The binder, an antibody Fv, covers a surface of helices and loops on the Costars family protein ABRACL. Its heavy chain lies over the target's N-terminus and a central helix, its light chain meets a neighbouring helical stretch, and both reach a leucine-rich loop.

Target sequence: MNVDHEVKLLVEEIHRLGSKNADGKLSVKFGVLFQDDKCANLFEALVGTLKAAKRRKIITYSGELLLQGVHDDVDIILLQD

Starting design: VH: QVQLQESGPGLVKPSETLSLTCTVSGFSLDYYDWHWVRQAPGKGLEWLGVIPDDDFALYNTPFTSRLTISVDTSKNQFSLKLSSVTAADTAVYYCARLNGRRGDHWGQGTLVTVSS VL: EIVLTQSPDFQSVTPKEKVTITCRASQSVSLFLHWYQQKPDQSPKLLIKHRSKLMSGIPSRFSGSGSGTDFTLTINSLEAEDAATYYCQQSLVYPLTFGQGTKLEIK

The predicted pose of the binder on its target:
């Protein structure tokens, strides 16, 4: 898996699916990314790509763990374009 | 190419602990969720659990008190321990990477027999 | 827990015929329904991911359809090598669950 490429794709999908929050930053729920038909076929490991993007300070989200069905309401916030 | 290989004892006595290791080659364990699935002889597939993070595992409800899944990143391995086994735990055990964009990777499976 | 119920449990079929296997989920799994083929003494093999995406190397006679709670695997012209047990599996929520299986035999 090319992590750099998937992080770039993630930013594109956050622009497509997200909306601006109170701070003016693009935000999307984890559950929305996970369940989206395009994202389901685009990412080899969505949670892994999210972790990599957070480590690189491209996105942020609360907590350390993103579990489908449990953390669907966690906001994924874009920090850099 | 990614390969998964299960290893461990093929025979376990009742009340003891079943212990298996999955060795992953061709990829680092990073970024992926790693699963255990079993199949009793002549029966269907049963999902046991997943380790999505090296500090945290999720288990199917019937196994929450007996099952431990763990990772050893230095050996590129993840492991299963199932305590207090009975004959009902006799099965082929598979390790797997499920739900990837390019499909799944499964080990070939290892039969574990629980017999006194 | 989402229960997946397949139909039929068993079917004896003639080569060249069309075969349909169904999978019903106890609640919606959206598009997160997958189909596996398993032959004796082998690991499961993913045929179709996300309802209808045919995996690389899988013959085009296999197809998947449906959504939500009702899904179908179709084999449009059965070949002898398709004798196997077929499972549906959902990946929307944990615990991941499999259908009970459908065994196909050749007449």

All structures and binding effects here are computed rather than measured, and they may be mistaken. Binder residues are marked heavy or light and numbered sequentially along each chain, not by an antibody scheme. Each step edits the running best, initially the starting design.

Heavy Y31 rests against target M1, V3 and G48, and light L31 against target D37. What is the expected effect of heavy Y31F with light L31K?

The pair is expected to diminish binding and is not kept. The phenylalanine adds target A45 and T49, and the lysine forms a salt bridge with target D37, but light F32 loses target A40. These contacts do not readily explain the decline.

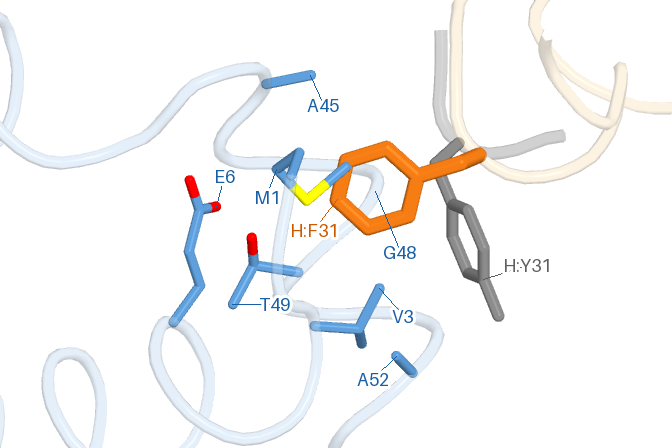
Heavy Y31F, with the old side chain gray, the new one orange, and target residues including V3, A45 and T49 blue. Throughout, dashed lines are the polar contacts of just the one model drawn; some don't hold up in repeat predictions, and the text doesn't count them.

Next to heavy Y31, heavy Y32 touches target M1, E44 and A45. Is a variant with heavy Y31T and Y32F predicted to bind more tightly than the running best?

No, predicted binding is far weaker. The variant cannot be placed reliably on the target. Losing a ring at the first position or a hydroxyl at the second could be responsible.

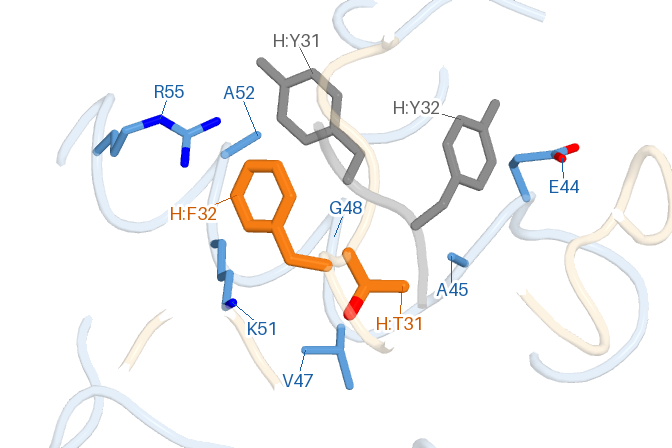
Heavy Y31T and Y32F, with target E44, A45, G48 and K51.

Heavy P52 touches target L67, and its backbone hydrogen-bonds to target K51. How does heavy P52Y, together with heavy Y31Q by the target's N-terminus, stack up against the running best?

Far behind it in predicted binding. The glutamine keeps only target V3, and the tyrosine meets target V47 in place of the proline's partners. Heavy D54 gains a salt bridge to target K51, apparently too little compensation.

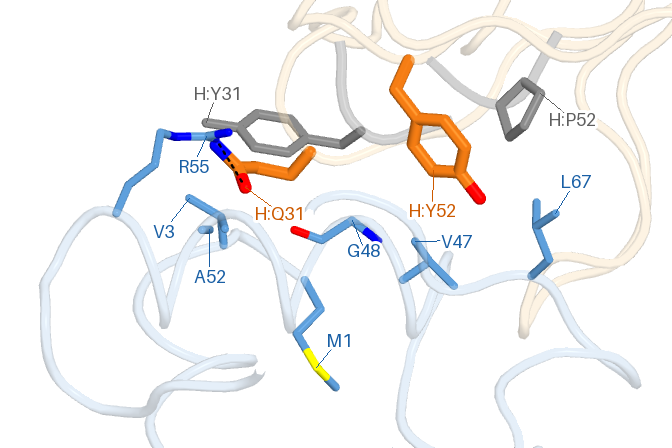
Heavy Y31Q and P52Y, with target V3, V47 and L67.

Light Y94 lies against target Q68, which light V93 only grazes. Does light V93S with Y94V help, hurt or make no difference?

It hurts predicted binding badly, and no dependable arrangement of the complex emerges. Valine may be too short to replace a ring lying against glutamine, though the serine could contribute.

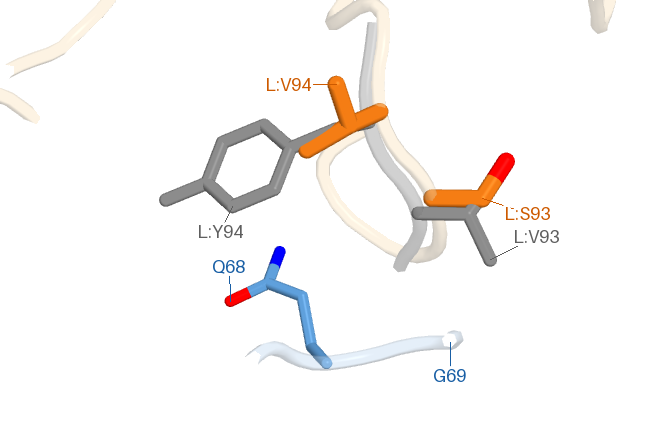
Light Y94V and V93S, laid onto the earlier design's pose, with target Q68 and G69.

Heavy L58 makes a nonpolar contact with target L67. What would you expect from heavy L58S plus heavy Y31F, at the ring covering target M1, V3 and G48?

Probably much weaker binding. The modelled complex is too uncertain to read, but a small polar serine would plausibly leave the target's leucine poorly covered.

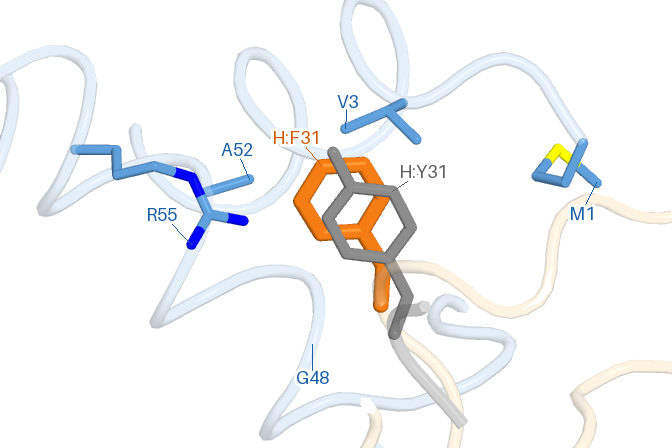
Heavy Y31F, with target M1, V3 and G48.

Light F32 sits against target F34, Q35 and A40, while the backbone of light S91 hydrogen-bonds to target Q68. Should light F32Y with S91V be a priority to make?

No, predicted binding falls steeply, with no trustworthy placement. Both edits add bulk, for which this part of the interface may lack room.

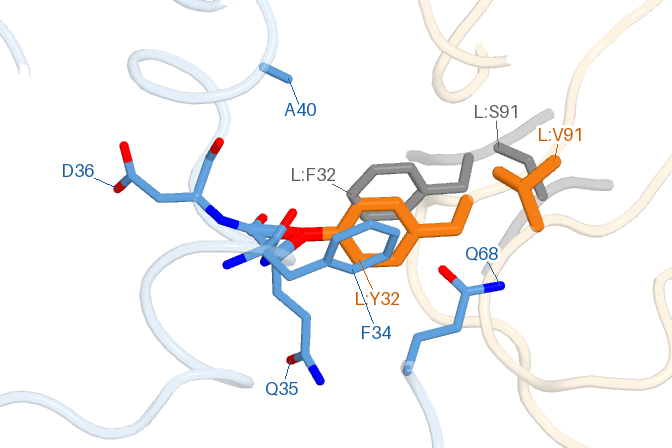
Light F32Y and S91V, with target F34, Q35, A40 and Q68.

Light L31 contacts target D37, and light Y94 contacts target Q68. What effect should light L31A with Y94S have?

They are expected to diminish binding greatly. The new contacts cannot be established, but both side chains shrink and probably bury less of the target.

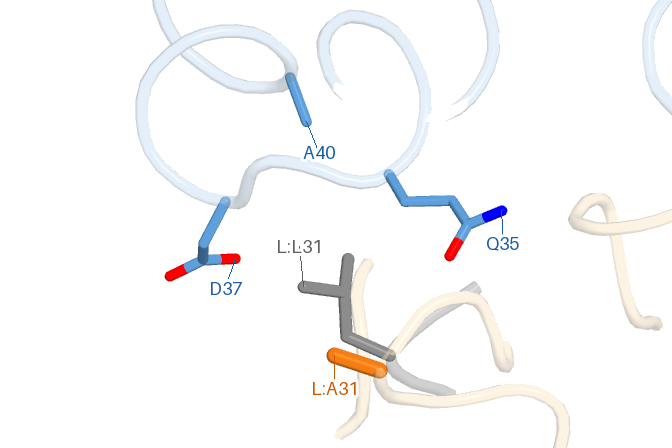
Light L31A, with target Q35, D37 and A40.

Light L92 touches target Q35, as does light F32, which also reaches target F34 and A40. Does light F32R with L92D give tighter modelled binding than the running best?

No, modelled binding is much weaker, and the binder's position is uncertain. Burying charges where nonpolar side chains sat is a plausible cost.

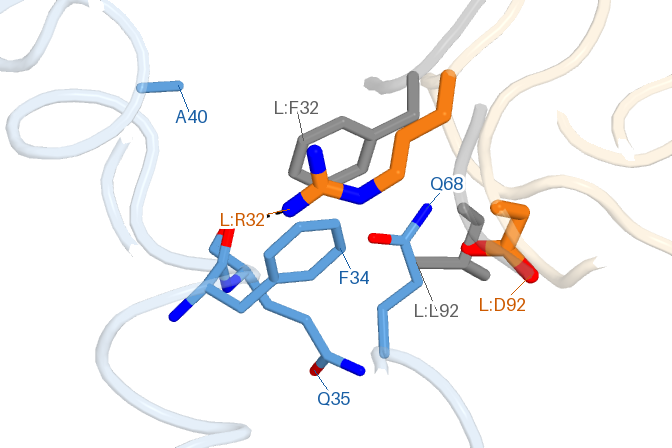
Light F32R and L92D, with target F34, Q35, A40 and Q68.

Heavy N99 has no lasting contact with the target, whereas heavy Y31 covers target M1, V3 and G48. How does heavy Y31V with N99D compare with the running best?

It is predicted to trail far behind. Both new side chains only brush the target, and heavy R101 loses its hold on target N41 and L42. The missing ring may matter, as may repulsion between the aspartate and target E44.

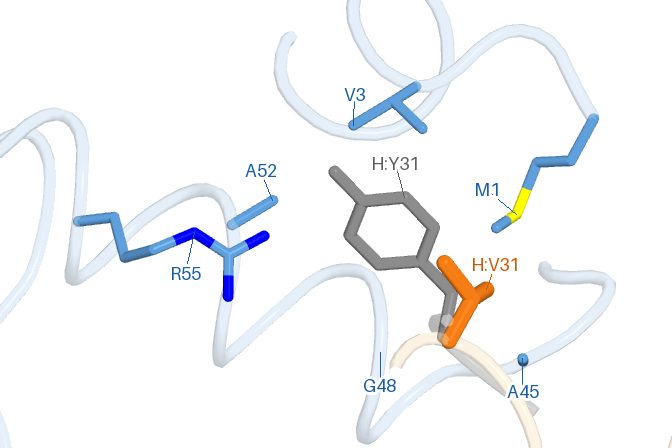
Heavy Y31V, with target M1, V3, A45 and G48.

Heavy F56 leans on target L65, and light Y94 on target Q68. Would you rate heavy F56V with light Y94T helpful, harmful or neutral?

Very harmful to predicted binding. No reliable structure results, but removing these rings probably strips cover from the target's leucine-rich loop.

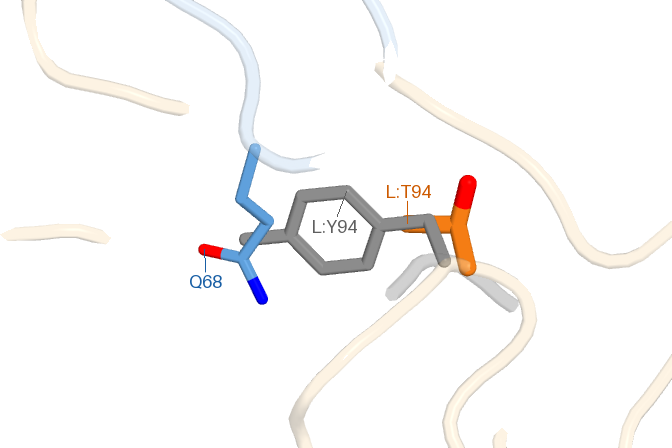
Light Y94T, laid onto the earlier design's pose, with target Q68.

Light S91 bonds to target Q68 through its backbone, and light V93 skims the same residue. What are light S91P and V93S likely to do to binding?

They are expected to weaken it greatly. The backbone bond survives, yet light L31 loses target D37, and light F32 loses target F34 and A40. A change in loop shape, perhaps from the rigid proline, may displace these neighbours.

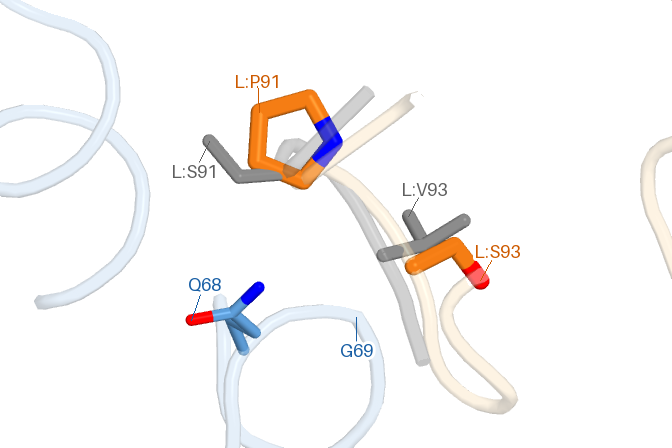
Light S91P and V93S, with target Q68 and G69.

Light H50 touches target A40 and hydrogen-bonds to target N41. Does light H50V deserve priority when paired with light Y94K, which replaces the ring against target Q68?

No, computed binding drops sharply, so the starting design remains the running best. The bound arrangement is unresolved, but valine's side chain cannot hydrogen-bond, and lysine lacks tyrosine's flat face.

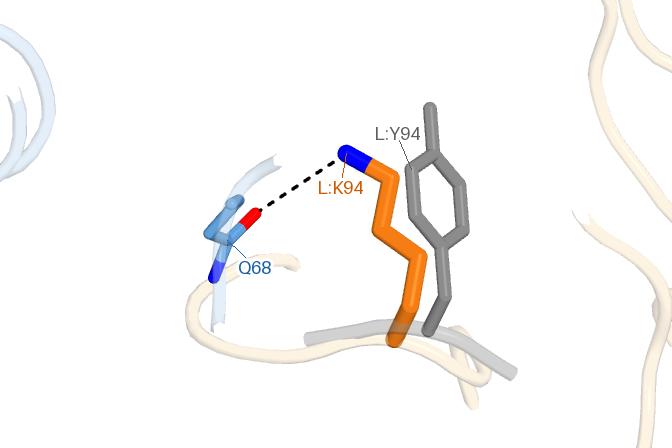
Light Y94K, with target Q68.

Heavy Y31 meets target M1, V3 and G48, and heavy L58 meets target L67. What is the expected effect of heavy Y31F with L58Y?

The pair is expected to enhance binding, and both edits enter the running best. Heavy F31 trades target V3 for A45 and T49, while heavy Y58 spans target L67 and V70. Light V93 now touches target G69, and light Y94 bonds backbone to backbone with target Q68. The salt bridge from heavy D53 to target K51 is lost, as is the hydrogen bond from heavy R101 to target L42.

This variant differs from the one with heavy Y31F and L58S only at heavy position 58, so tyrosine is clearly favored over serine there, probably because it covers more nonpolar surface. The phenylalanine's own share is unknown.

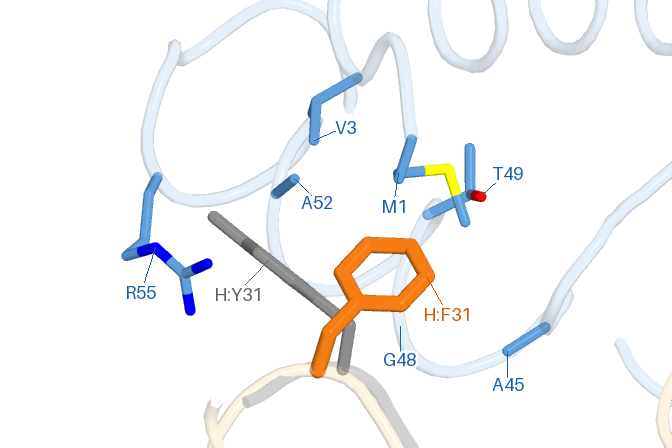
Heavy Y31F, with target M1, A45, G48 and T49.

In the new running best, heavy Y32 hydrogen-bonds to target E44 and touches target A45, while heavy R102 forms a salt bridge with the same glutamate. Are heavy Y32N and R102N predicted to tighten binding?

No, predicted binding is far weaker. Both asparagines make only glancing contact, and heavy P52 loses target L67. The shorter side chains probably cannot hold target E44 from these positions.

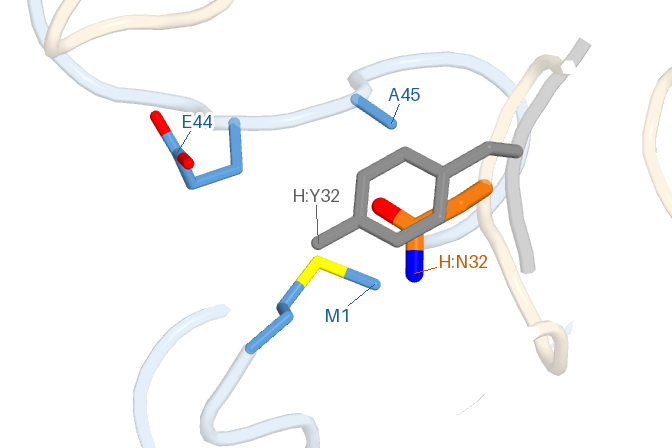
Heavy Y32N, with target M1, E44 and A45.

Heavy G100 hardly reaches target E44, and light L92 rests on target Q35. Where does heavy G100R with light L92I stand against the running best?

Far behind it, by prediction. The arginine hydrogen-bonds to the backbone of target F34 and touches target A40 and L46, while the isoleucine keeps target Q35. However, heavy F31, Y32 and P52 give up contacts with target T49, E44 and K51 respectively, suggesting that fitting the arginine shifts the heavy chain.

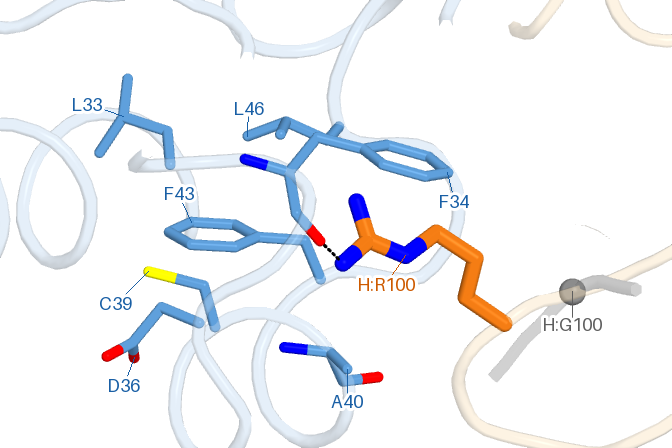
Heavy G100R, with target F34, A40 and L46.

Heavy Y32 engages target E44 and A45, and light V93 lies against target G69. Does heavy Y32H with light V93Q help, hurt or change nothing?

It hurts predicted binding and is not kept. The glutamine retains target G69, but the histidine only skims the surface. Losing the tyrosine's hydrogen bond to target E44 is a likely cause.

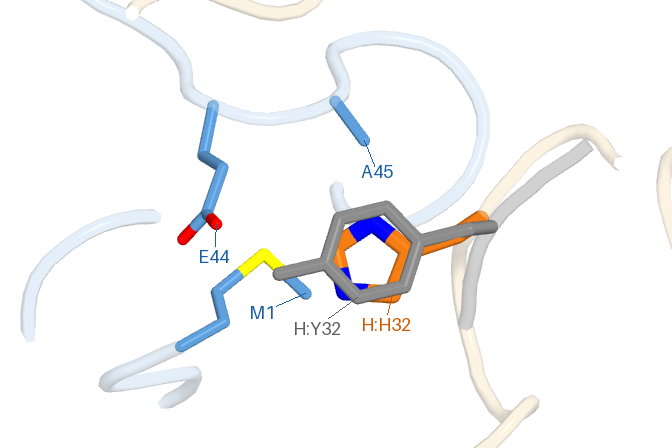
Heavy Y32H, with target M1, E44 and A45.

Heavy R101 stretches along target N41 to E44 and forms a salt bridge with that glutamate. What would you expect from heavy R101N together with light V93K, at the contact with target G69?

Predicted binding strengthens, and both edits are carried forward. Heavy N101 hydrogen-bonds to the backbone of target A40, N41 and F43, while its own backbone and that of heavy R102 bond to target E44. Light K93 keeps target G69, and heavy F31 regains target V3. The close network of hydrogen bonds plausibly outweighs the lost salt bridge, though neither edit is tested alone.

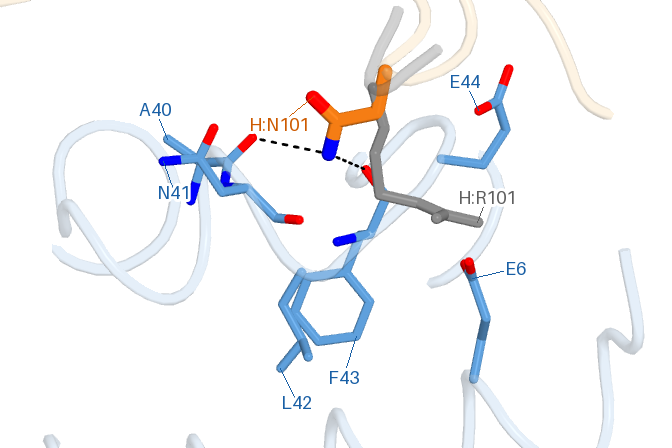
Heavy R101N, with target A40, N41, F43 and E44.

The best design overall carries heavy Y31F, L58Y and R101N with light V93K, and it is predicted to bind far better than the start.

Final design: VH: QVQLQESGPGLVKPSETLSLTCTVSGFSLDFYDWHWVRQAPGKGLEWLGVIPDDDFAYYNTPFTSRLTISVDTSKNQFSLKLSSVTAADTAVYYCARLNGNRGDHWGQGTLVTVSS VL: EIVLTQSPDFQSVTPKEKVTITCRASQSVSLFLHWYQQKPDQSPKLLIKHRSKLMSGIPSRFSGSGSGTDFTLTINSLEAEDAATYYCQQSLKYPLTFGQGTKLEIK

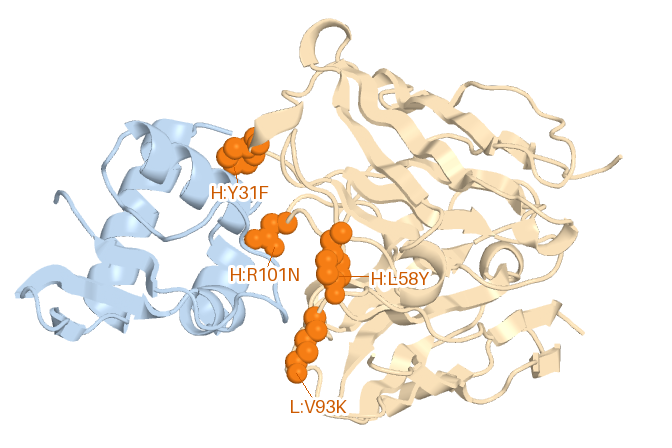
The whole final complex, with the target pale blue, the binder pale orange and the side chains that differ from the start as orange spheres.

Because the edits come in pairs, preferences at single positions are inferences. The predictions favor aromatic cover across this target: heavy F31 over target V3, A45, G48 and T49, heavy F56 on target L65, heavy Y58 on target L67 and V70, light F32 on target F34, Q35 and A40, and light Y94 against target Q68.

Between these patches, they favor well-placed polar groups. Heavy Y32 and R97 hold target E44 with heavy R102 alongside, light H50 bonds to target N41, and a compact asparagine at heavy 101 pairs with the target's backbone. Lysine is accommodated at light 93, and the salt bridge to target K51 appears dispensable.

The predictions disfavor variants that shrink the aromatic side chains, put serine at heavy 58, place charges at light 32 and 92, or add bulk at heavy 52, heavy 100 or light 91, even when such a variant gains new contacts.